The target was molybdenum cofactor guanylyltransferase from Bacillaceae, possibly a single domain of the enzyme.

Target sequence: MNKSVCILAGGKSSRMGQNKSLLSIGENTVMERIVEELSHISKDIFVISNDSLLYEDPQLRCYPDIPEYQGKGPLAGLLTGLIEANREMVLLTACDMPFVSKEFALELFEMMENSQWDVCLPYFQGRSHPLFAVYHTRILHELRNCLTQDELSFKSLLQKLRVKTVTEKDLSKDLAKQLPTILFNMNTPDEYRKAKEIIHVQNNQKPY

Starting minibinder sequence: MRDLTDEQRRAYLARRLERFRANRERDGRSAAALRRLATFFLGPGDFRALLRDHGYSYDDNTPEEYAEALESYLRRR

The predicted pose of the binder on its target:
Amino acid sequence: MNKSVCILAGGKSSRMGQNKSLLSIGENTVMERIVEELSHISKDIFVISNDSLLYEDPQLRCYPDIPEYQGKGPLAGLLTGLIEANREMVLLTACDMPFVSKEFALELFEMMENSQWDVCLPYFQGRSHPLFAVYHTRILHELRNCLTQDELSFKSLLQKLRVKTVTEKDLSKDLAKQLPTILFNMNTPDEYRKAKEIIHVQNNQKPY
Amino acid sequence: MRDLTDEQRRAYLARRLERFRANRERDGRSAAALRRLATFFLGPGDFRALLRDHGYSYDDNTPEEYAEALESYLRRR
Repeated sequence: MNKSVCILAGGKSSRMGQNKSLLSIGENTVMERIVEELSHISKDIFVISNDSLLYEDPQLRCYPDIPEYQGKGPLAGLLTGLIEANREMVLLTACDMPFVSKEFALELFEMMENSQWDVCLPYFQGRSHPLFAVYHTRILHELRNCLTQDELSFKSLLQKLRVKTVTEKDLSKDLAKQLPTILFNMNTPDEYRKAKEIIHVQNNQKPY
Repeated sequence: MRDLTDEQRRAYLARRLERFRANRERDGRSAAALRRLATFFLGPGDFRALLRDHGYSYDDNTPEEYAEALESYLRRR
């Protein structure tokens, strides 16, 4: 399939006193959960990080921001992701989403496949989710222009692109019910506790 | 001689090519990724000229052919 997965690993770990992607929830770190779930989509799965211990490690498929745009936020990470991806459709995901769903990601890819859409963008409960969305590599020129002009918001980029807005109405009822969990971000100690509760409930519901 | 941005671009490219050579099956072996990187750093015109200098076509090169051309670019001053 023509799919790649790009994980943005950086940002707000100081709020929790350590890197959010390395926090354990249940038996796994957040990063391990994301990779386990999304690796079933493609062998082309990789990480964007400006931590030299990560991107200089030859055992990790990890790339830093392109030098000109280092430190310019998640759009800089998206640029590297679209350059380094082996495939033309790229799922971008933040690393603070412990409950990402392969099934939901595949719906986003399917809506882009054989279409003219540049982005398949979830919209849920009044919010766009650009850090769990599928982007086509054809947008590279426009993305570069945004970064060069210091237009660093996803809103600025998305206004220039052909966006398929994906809502509950585009999904099965069962998948739509899962969106609050799938799109849950873990940024605070309270959210970390909530994530652990969700996993505890999920484990008690598994019959096997 | 070169500005800091050009030095940083060359360092990125050098590191990326080292990963290509050292880690053949895990890092992207796709010609598309190397082509996008080269186009981004050199621009399409200079990249086409670099490929012509190596006797490579504009399109349909293997990842190895792109890597060879880019390694040559890094040796040039």

All structures and binding outcomes described here were computed, and none was measured experimentally.

The first variant, S30I, gave a predicted loss. In the starting design, Ser30 in the binder's second helix rested against target Asn86. A bulky hydrophobic side chain may suit this polar loop poorly, but the variant could not be placed on the target with confidence. The starting design remained the parent sequence.

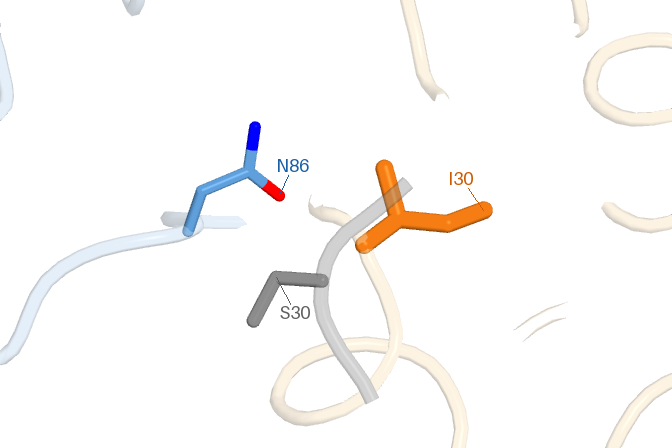
S30I near target Asn86, with the old side chain in gray, the new one in orange and target residues in blue. Here and below, any dashes link polar atoms that lie close in one sampled model; the text follows the consensus of the predictions, so the two can differ.

R26D produced a predicted gain and was carried forward. Arg26, in a binder loop, had only grazed target Gln59 and Arg61, and Asp26 made no lasting contact. Removing a positive charge near Arg61 may have eased repulsion, although the contacts alone did not explain the result.

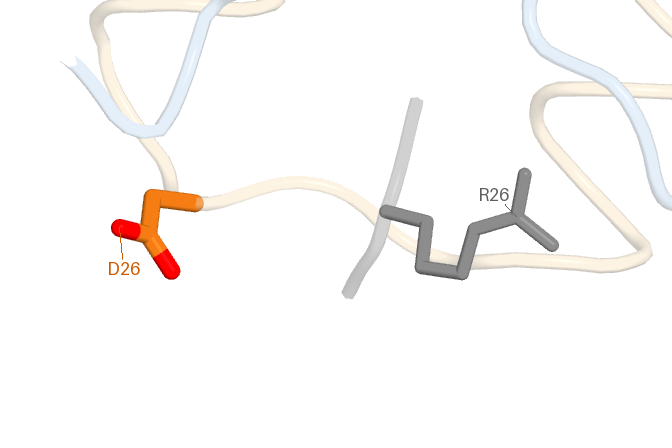
R26D, with the old binder superimposed on the new pose and no target residue near enough to be drawn.

With Q8E and A33S together, predicted binding was weaker than for the parent sequence. Binder residue 8, in the first helix, still lay against target Pro67, and residue 33, in the second, against target Glu84. The unchanged contacts offered no explanation, though Glu8 added negative charge near an already acidic loop. Neither mutation was kept.

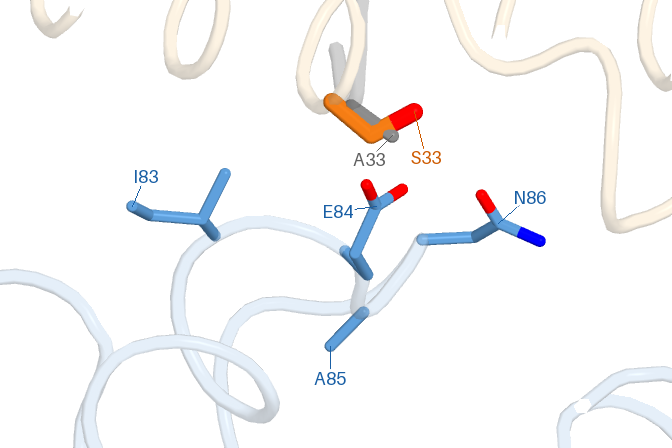
A33S beside target Ile83, Glu84, Ala85 and Asn86.

Combining R19E and R29E caused a large predicted loss. Arg19, in the binder's first helix, had hydrogen-bonded to the backbone of target Tyr55, Leu60 and Cys62 and leaned on Tyr63, while binder loop residue Arg29 touched target Asn86. Glutamate cannot donate hydrogen bonds to backbone carbonyls, which may have mattered, but no reliable pose emerged and the two charge reversals could not be separated here.

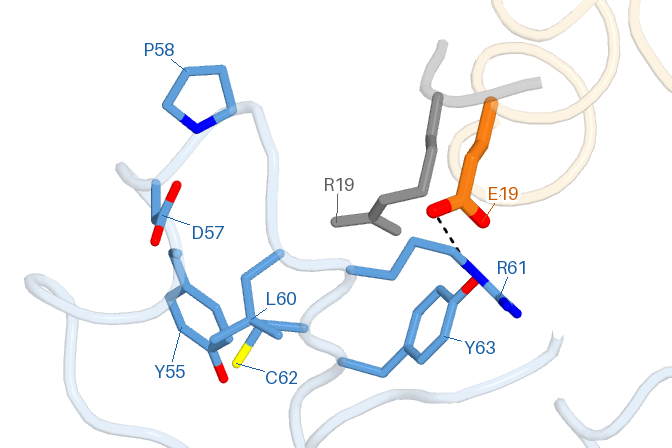
R19E among target Tyr55, Asp57, Leu60, Arg61, Cys62 and Tyr63.

T5L with F40V strengthened predicted binding, and both entered the parent sequence. In the binder's first helix, Leu5 kept threonine's contact with target Glu68 and also reached Pro67, plausibly adding hydrophobic packing. In the second helix, Phe40 had met target Ile66, Tyr69, Leu79, Ile83 and Arg144, whereas Val40 met only Ile83 and Arg144. The broad aromatic contact thus appeared dispensable, although either mutation could have supplied the gain.

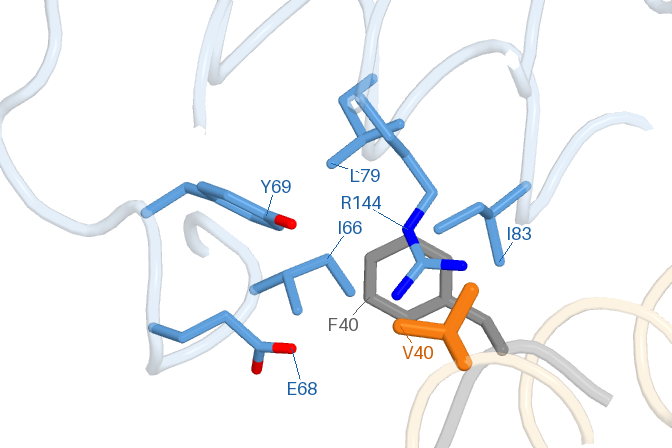
F40V with target Ile66, Tyr69, Leu79, Ile83 and Arg144.

For Y12F with L37Y, predicted binding was much weaker. Tyr12, in the binder's first helix, had lain across target Pro64, Ile66 and Pro67 and hydrogen-bonded to Glu84, and Leu37 in the second helix had contacted target Ile83. Phenylalanine lacks the hydroxyl for that bond, and a tyrosine at 37 might crowd Ile83. Without a trustworthy pose, both explanations remained tentative.

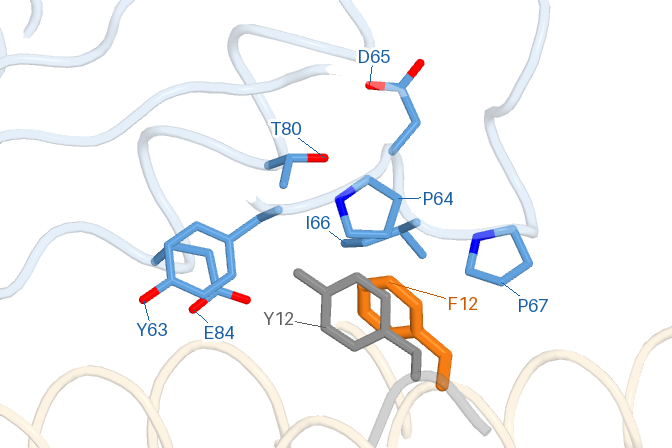
Y12F with target Pro64, Ile66, Pro67 and Glu84.

A large predicted loss followed R15I and R16V, both in the binder's first helix. Ile15 preserved the contact with target Tyr55. Val16 still touched target Tyr63 but gave up the salt bridge from Arg16 to target Glu84, and binder Val40 also left target Ile83. The missing charge pair was a likely contributor, and two adjacent β-branched residues may also have destabilized the helix.

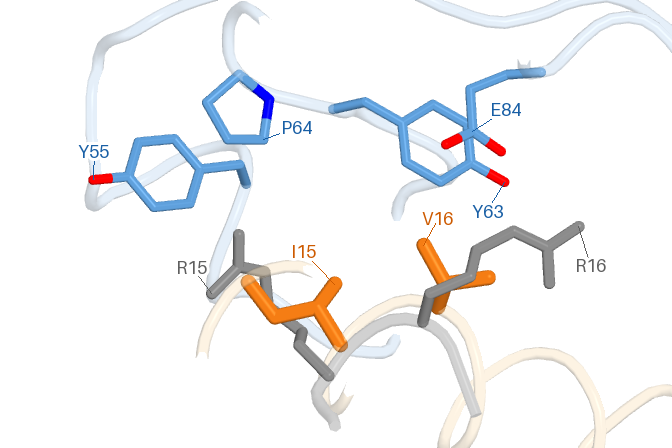
R15I and R16V with target Tyr55, Tyr63, Pro64 and Glu84.

The variant carrying R15S and V40I had far weaker predicted binding than the parent sequence. Binder Ser15 no longer held target Tyr55, presumably being too short, and Arg19 lost its hydrogen bond to the backbone of target Leu60. Binder Ile40 touched the same target residues as valine, Ile83 and Arg144. The contacts pointed toward position 15, but neither mutation was isolated.

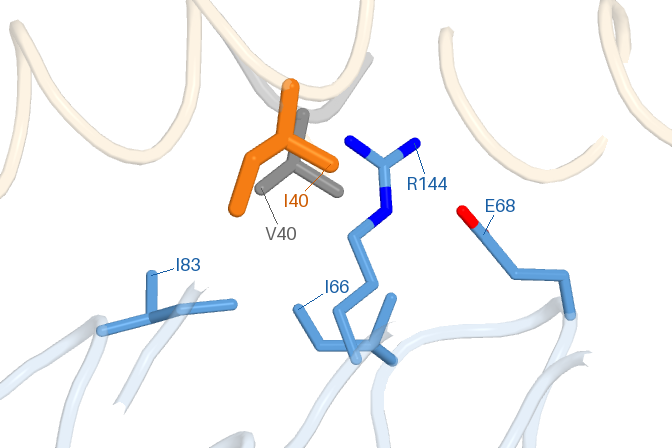
V40I with target Ile66, Glu68, Ile83 and Arg144.

Pairing D27N with R36H led to a large predicted loss. Arg36, in the binder's second helix, had hydrogen-bonded to the backbone of target Leu82, Ile83 and Ala85, where a target helix ends. His36 retained packing against target Ile83 and Leu140 but none of these bonds, probably for lack of arginine's reach and multiple donors. In the binder loop, residue 27 also lost its backbone hydrogen bond to target Asn86.

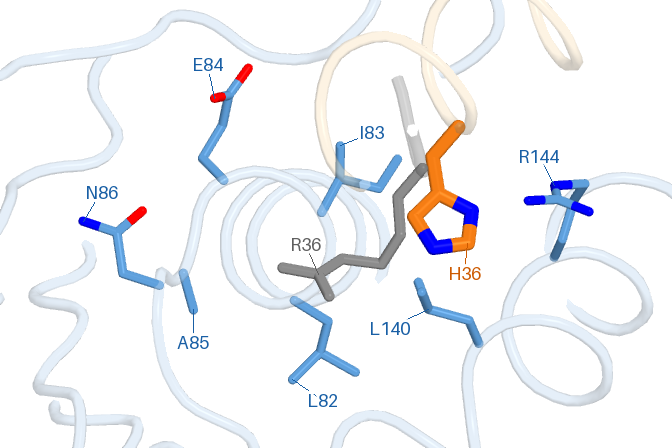
R36H with target Leu82, Ile83, Ala85 and Leu140.

Y12W with R19E greatly weakened predicted binding. No dependable pose was obtained. Tryptophan is bulkier than binder Tyr12 and lacks its hydroxyl, so it may have fitted poorly between target Pro67 and Glu84. Glu19 again removed the arginine that bonded to the backbone of target Leu60, so the effect could not be assigned to position 12 alone.

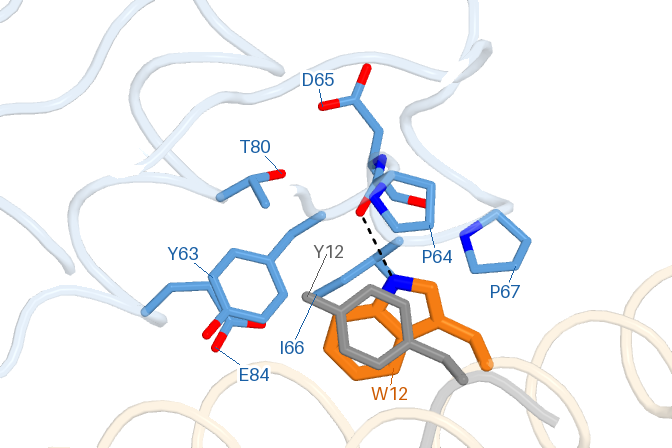
Y12W with target Pro64, Ile66, Pro67 and Glu84.

Q8M and Y12F together gave a large predicted loss. Both binder positions had contacted target Pro67, and the variant's placement was uncertain. Every variant replacing Tyr12 had now lacked a reliable pose, which suggested that its hydrogen bond to target Glu84 mattered, although a second mutation was always present.

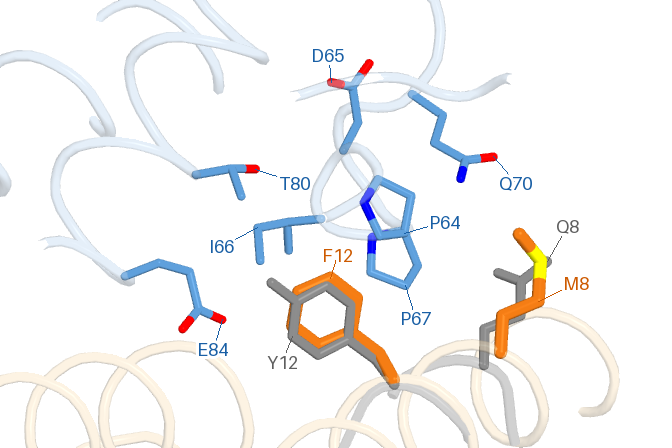
Q8M and Y12F with target Pro64, Ile66, Pro67 and Glu84.

On its own, R19E made predicted binding weaker. Binder Glu19 formed a salt bridge with target Arg61 and a hydrogen bond to Tyr63, but the bond to the Leu60 backbone disappeared, as did contacts from binder Asp27 and Ser30 to target Asn86. The new charge pair apparently did not compensate. The larger losses in the earlier R19E variants suggested that their accompanying mutations had added to the cost.

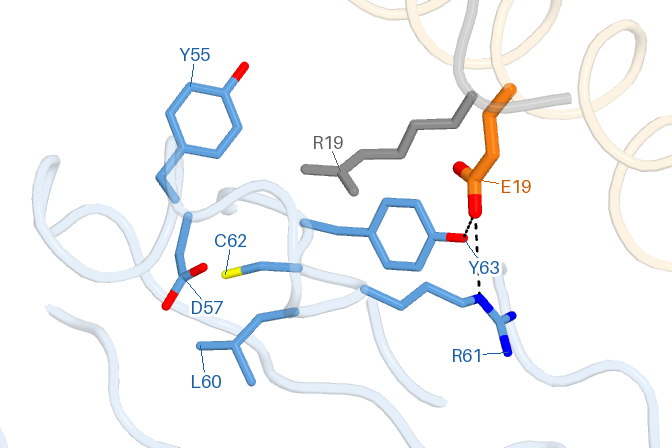
R19E with target Tyr55, Leu60, Arg61 and Tyr63.

R29Q with P44E yielded a predicted gain, and both were retained. Binder Arg29 had no stable target contact in this parent sequence, whereas Gln29 lay against target Asn86 and Arg87 and hydrogen-bonded to the latter, although binder Asp27 and Ser30 let go of Asn86. A neutral amide could plausibly approach Arg87 without like-charge repulsion. Residue 44, in the binder's third helix, had no consistent target contact before or after, but an indirect contribution could not be excluded.

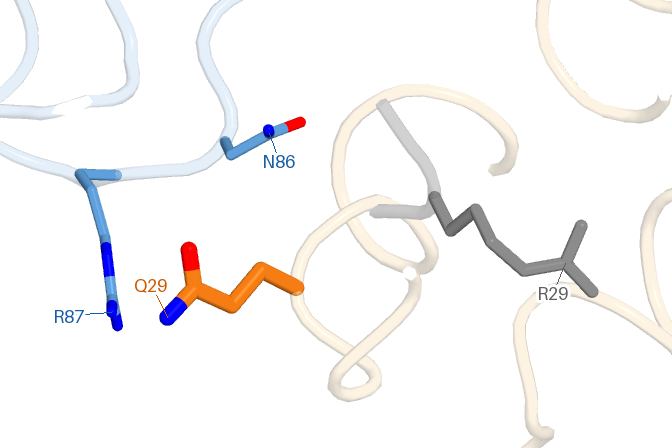
R29Q beside target Asn86 and Arg87, with the old binder superimposed on the new pose.

Predicted binding was much weaker with E25S and R36W. Binder loop residue 25 held no steady contact in either form. Trp36 packed against target Ile66, Leu79 and Ile83 but lost Leu140 and the backbone hydrogen bonds, while binder Ala33 and Val40 lost their contacts with target Glu84 and Ile83, respectively. As with histidine, ring packing seemed a poor substitute for arginine's hydrogen bonds.

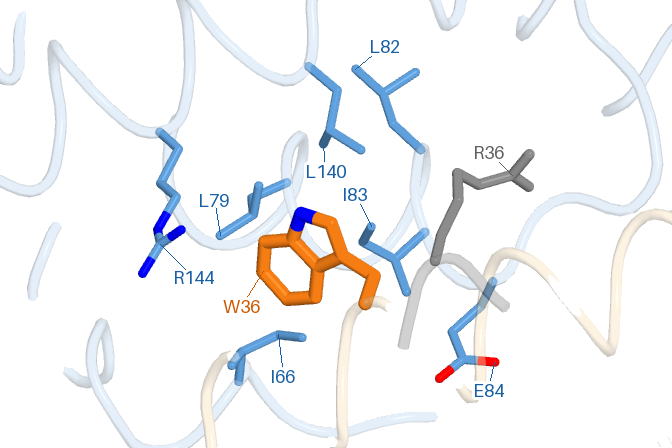
R36W with target Ile66, Leu79, Leu82, Ile83 and Leu140.

S30I combined with T39S resulted in a large predicted loss. Both lay in the binder's second helix, where residue 30 only brushed target Asn86 and residue 39 made no persistent contact, before or after mutation. The contacts did not account for the outcome, although it agreed in direction with that of S30I alone.

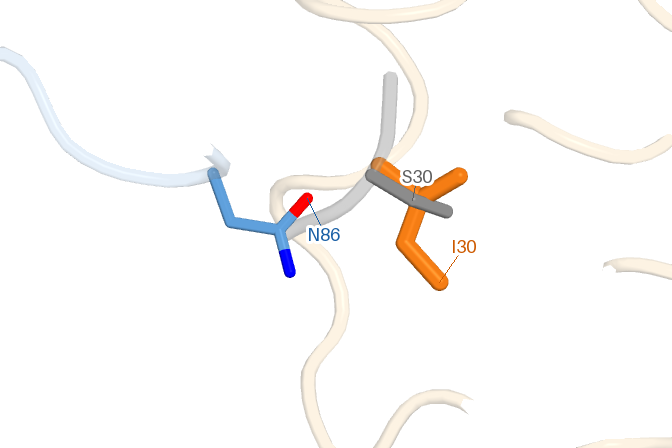
S30I beside target Asn86.

The best design carried T5L, R26D, R29Q, F40V and P44E. Its interface was modelled with confidence, and its predicted binding was much stronger than that of the starting design.

Final sequence: MRDLLDEQRRAYLARRLERFRANREDDGQSAAALRRLATVFLGEGDFRALLRDHGYSYDDNTPEEYAEALESYLRRR

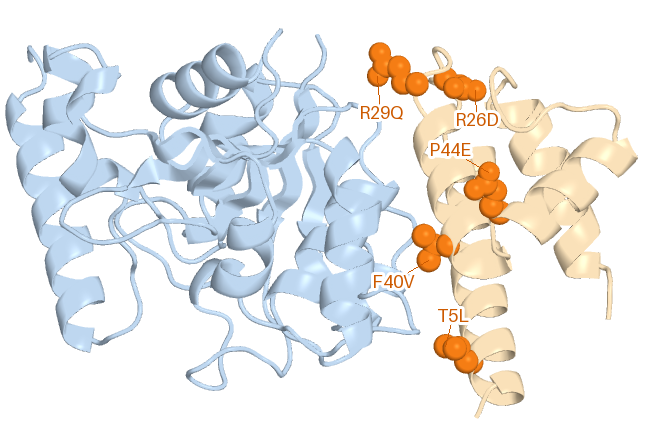
The final complex, with the target in pale blue, the binder in pale orange and side chains differing from the start as orange spheres.

Overall, the predictions favored a binder that combined packing on target Pro64, Ile66, Pro67 and Ile83 with well-placed hydrogen-bond donors. The first helix presented Tyr12 and Arg16 to target Glu84, a long side chain at 15 to Tyr55, and Arg19 to the nearby backbone, while Leu5 and Arg9 met Glu68. The second helix presented Arg36 to the backbone of target Leu82, Ile83 and Ala85, with hydrophobic Leu37, Val40 and Phe41 alongside. In the binder loop, aspartate was preferred to arginine at 26, and neutral, polar Gln29 appeared to suit target Arg87. The predictions argued against glutamate at binder position 19 and isoleucine at 30. They also disfavored replacing Tyr12, Arg15, Arg16 or Arg36, although that evidence came only from paired mutations.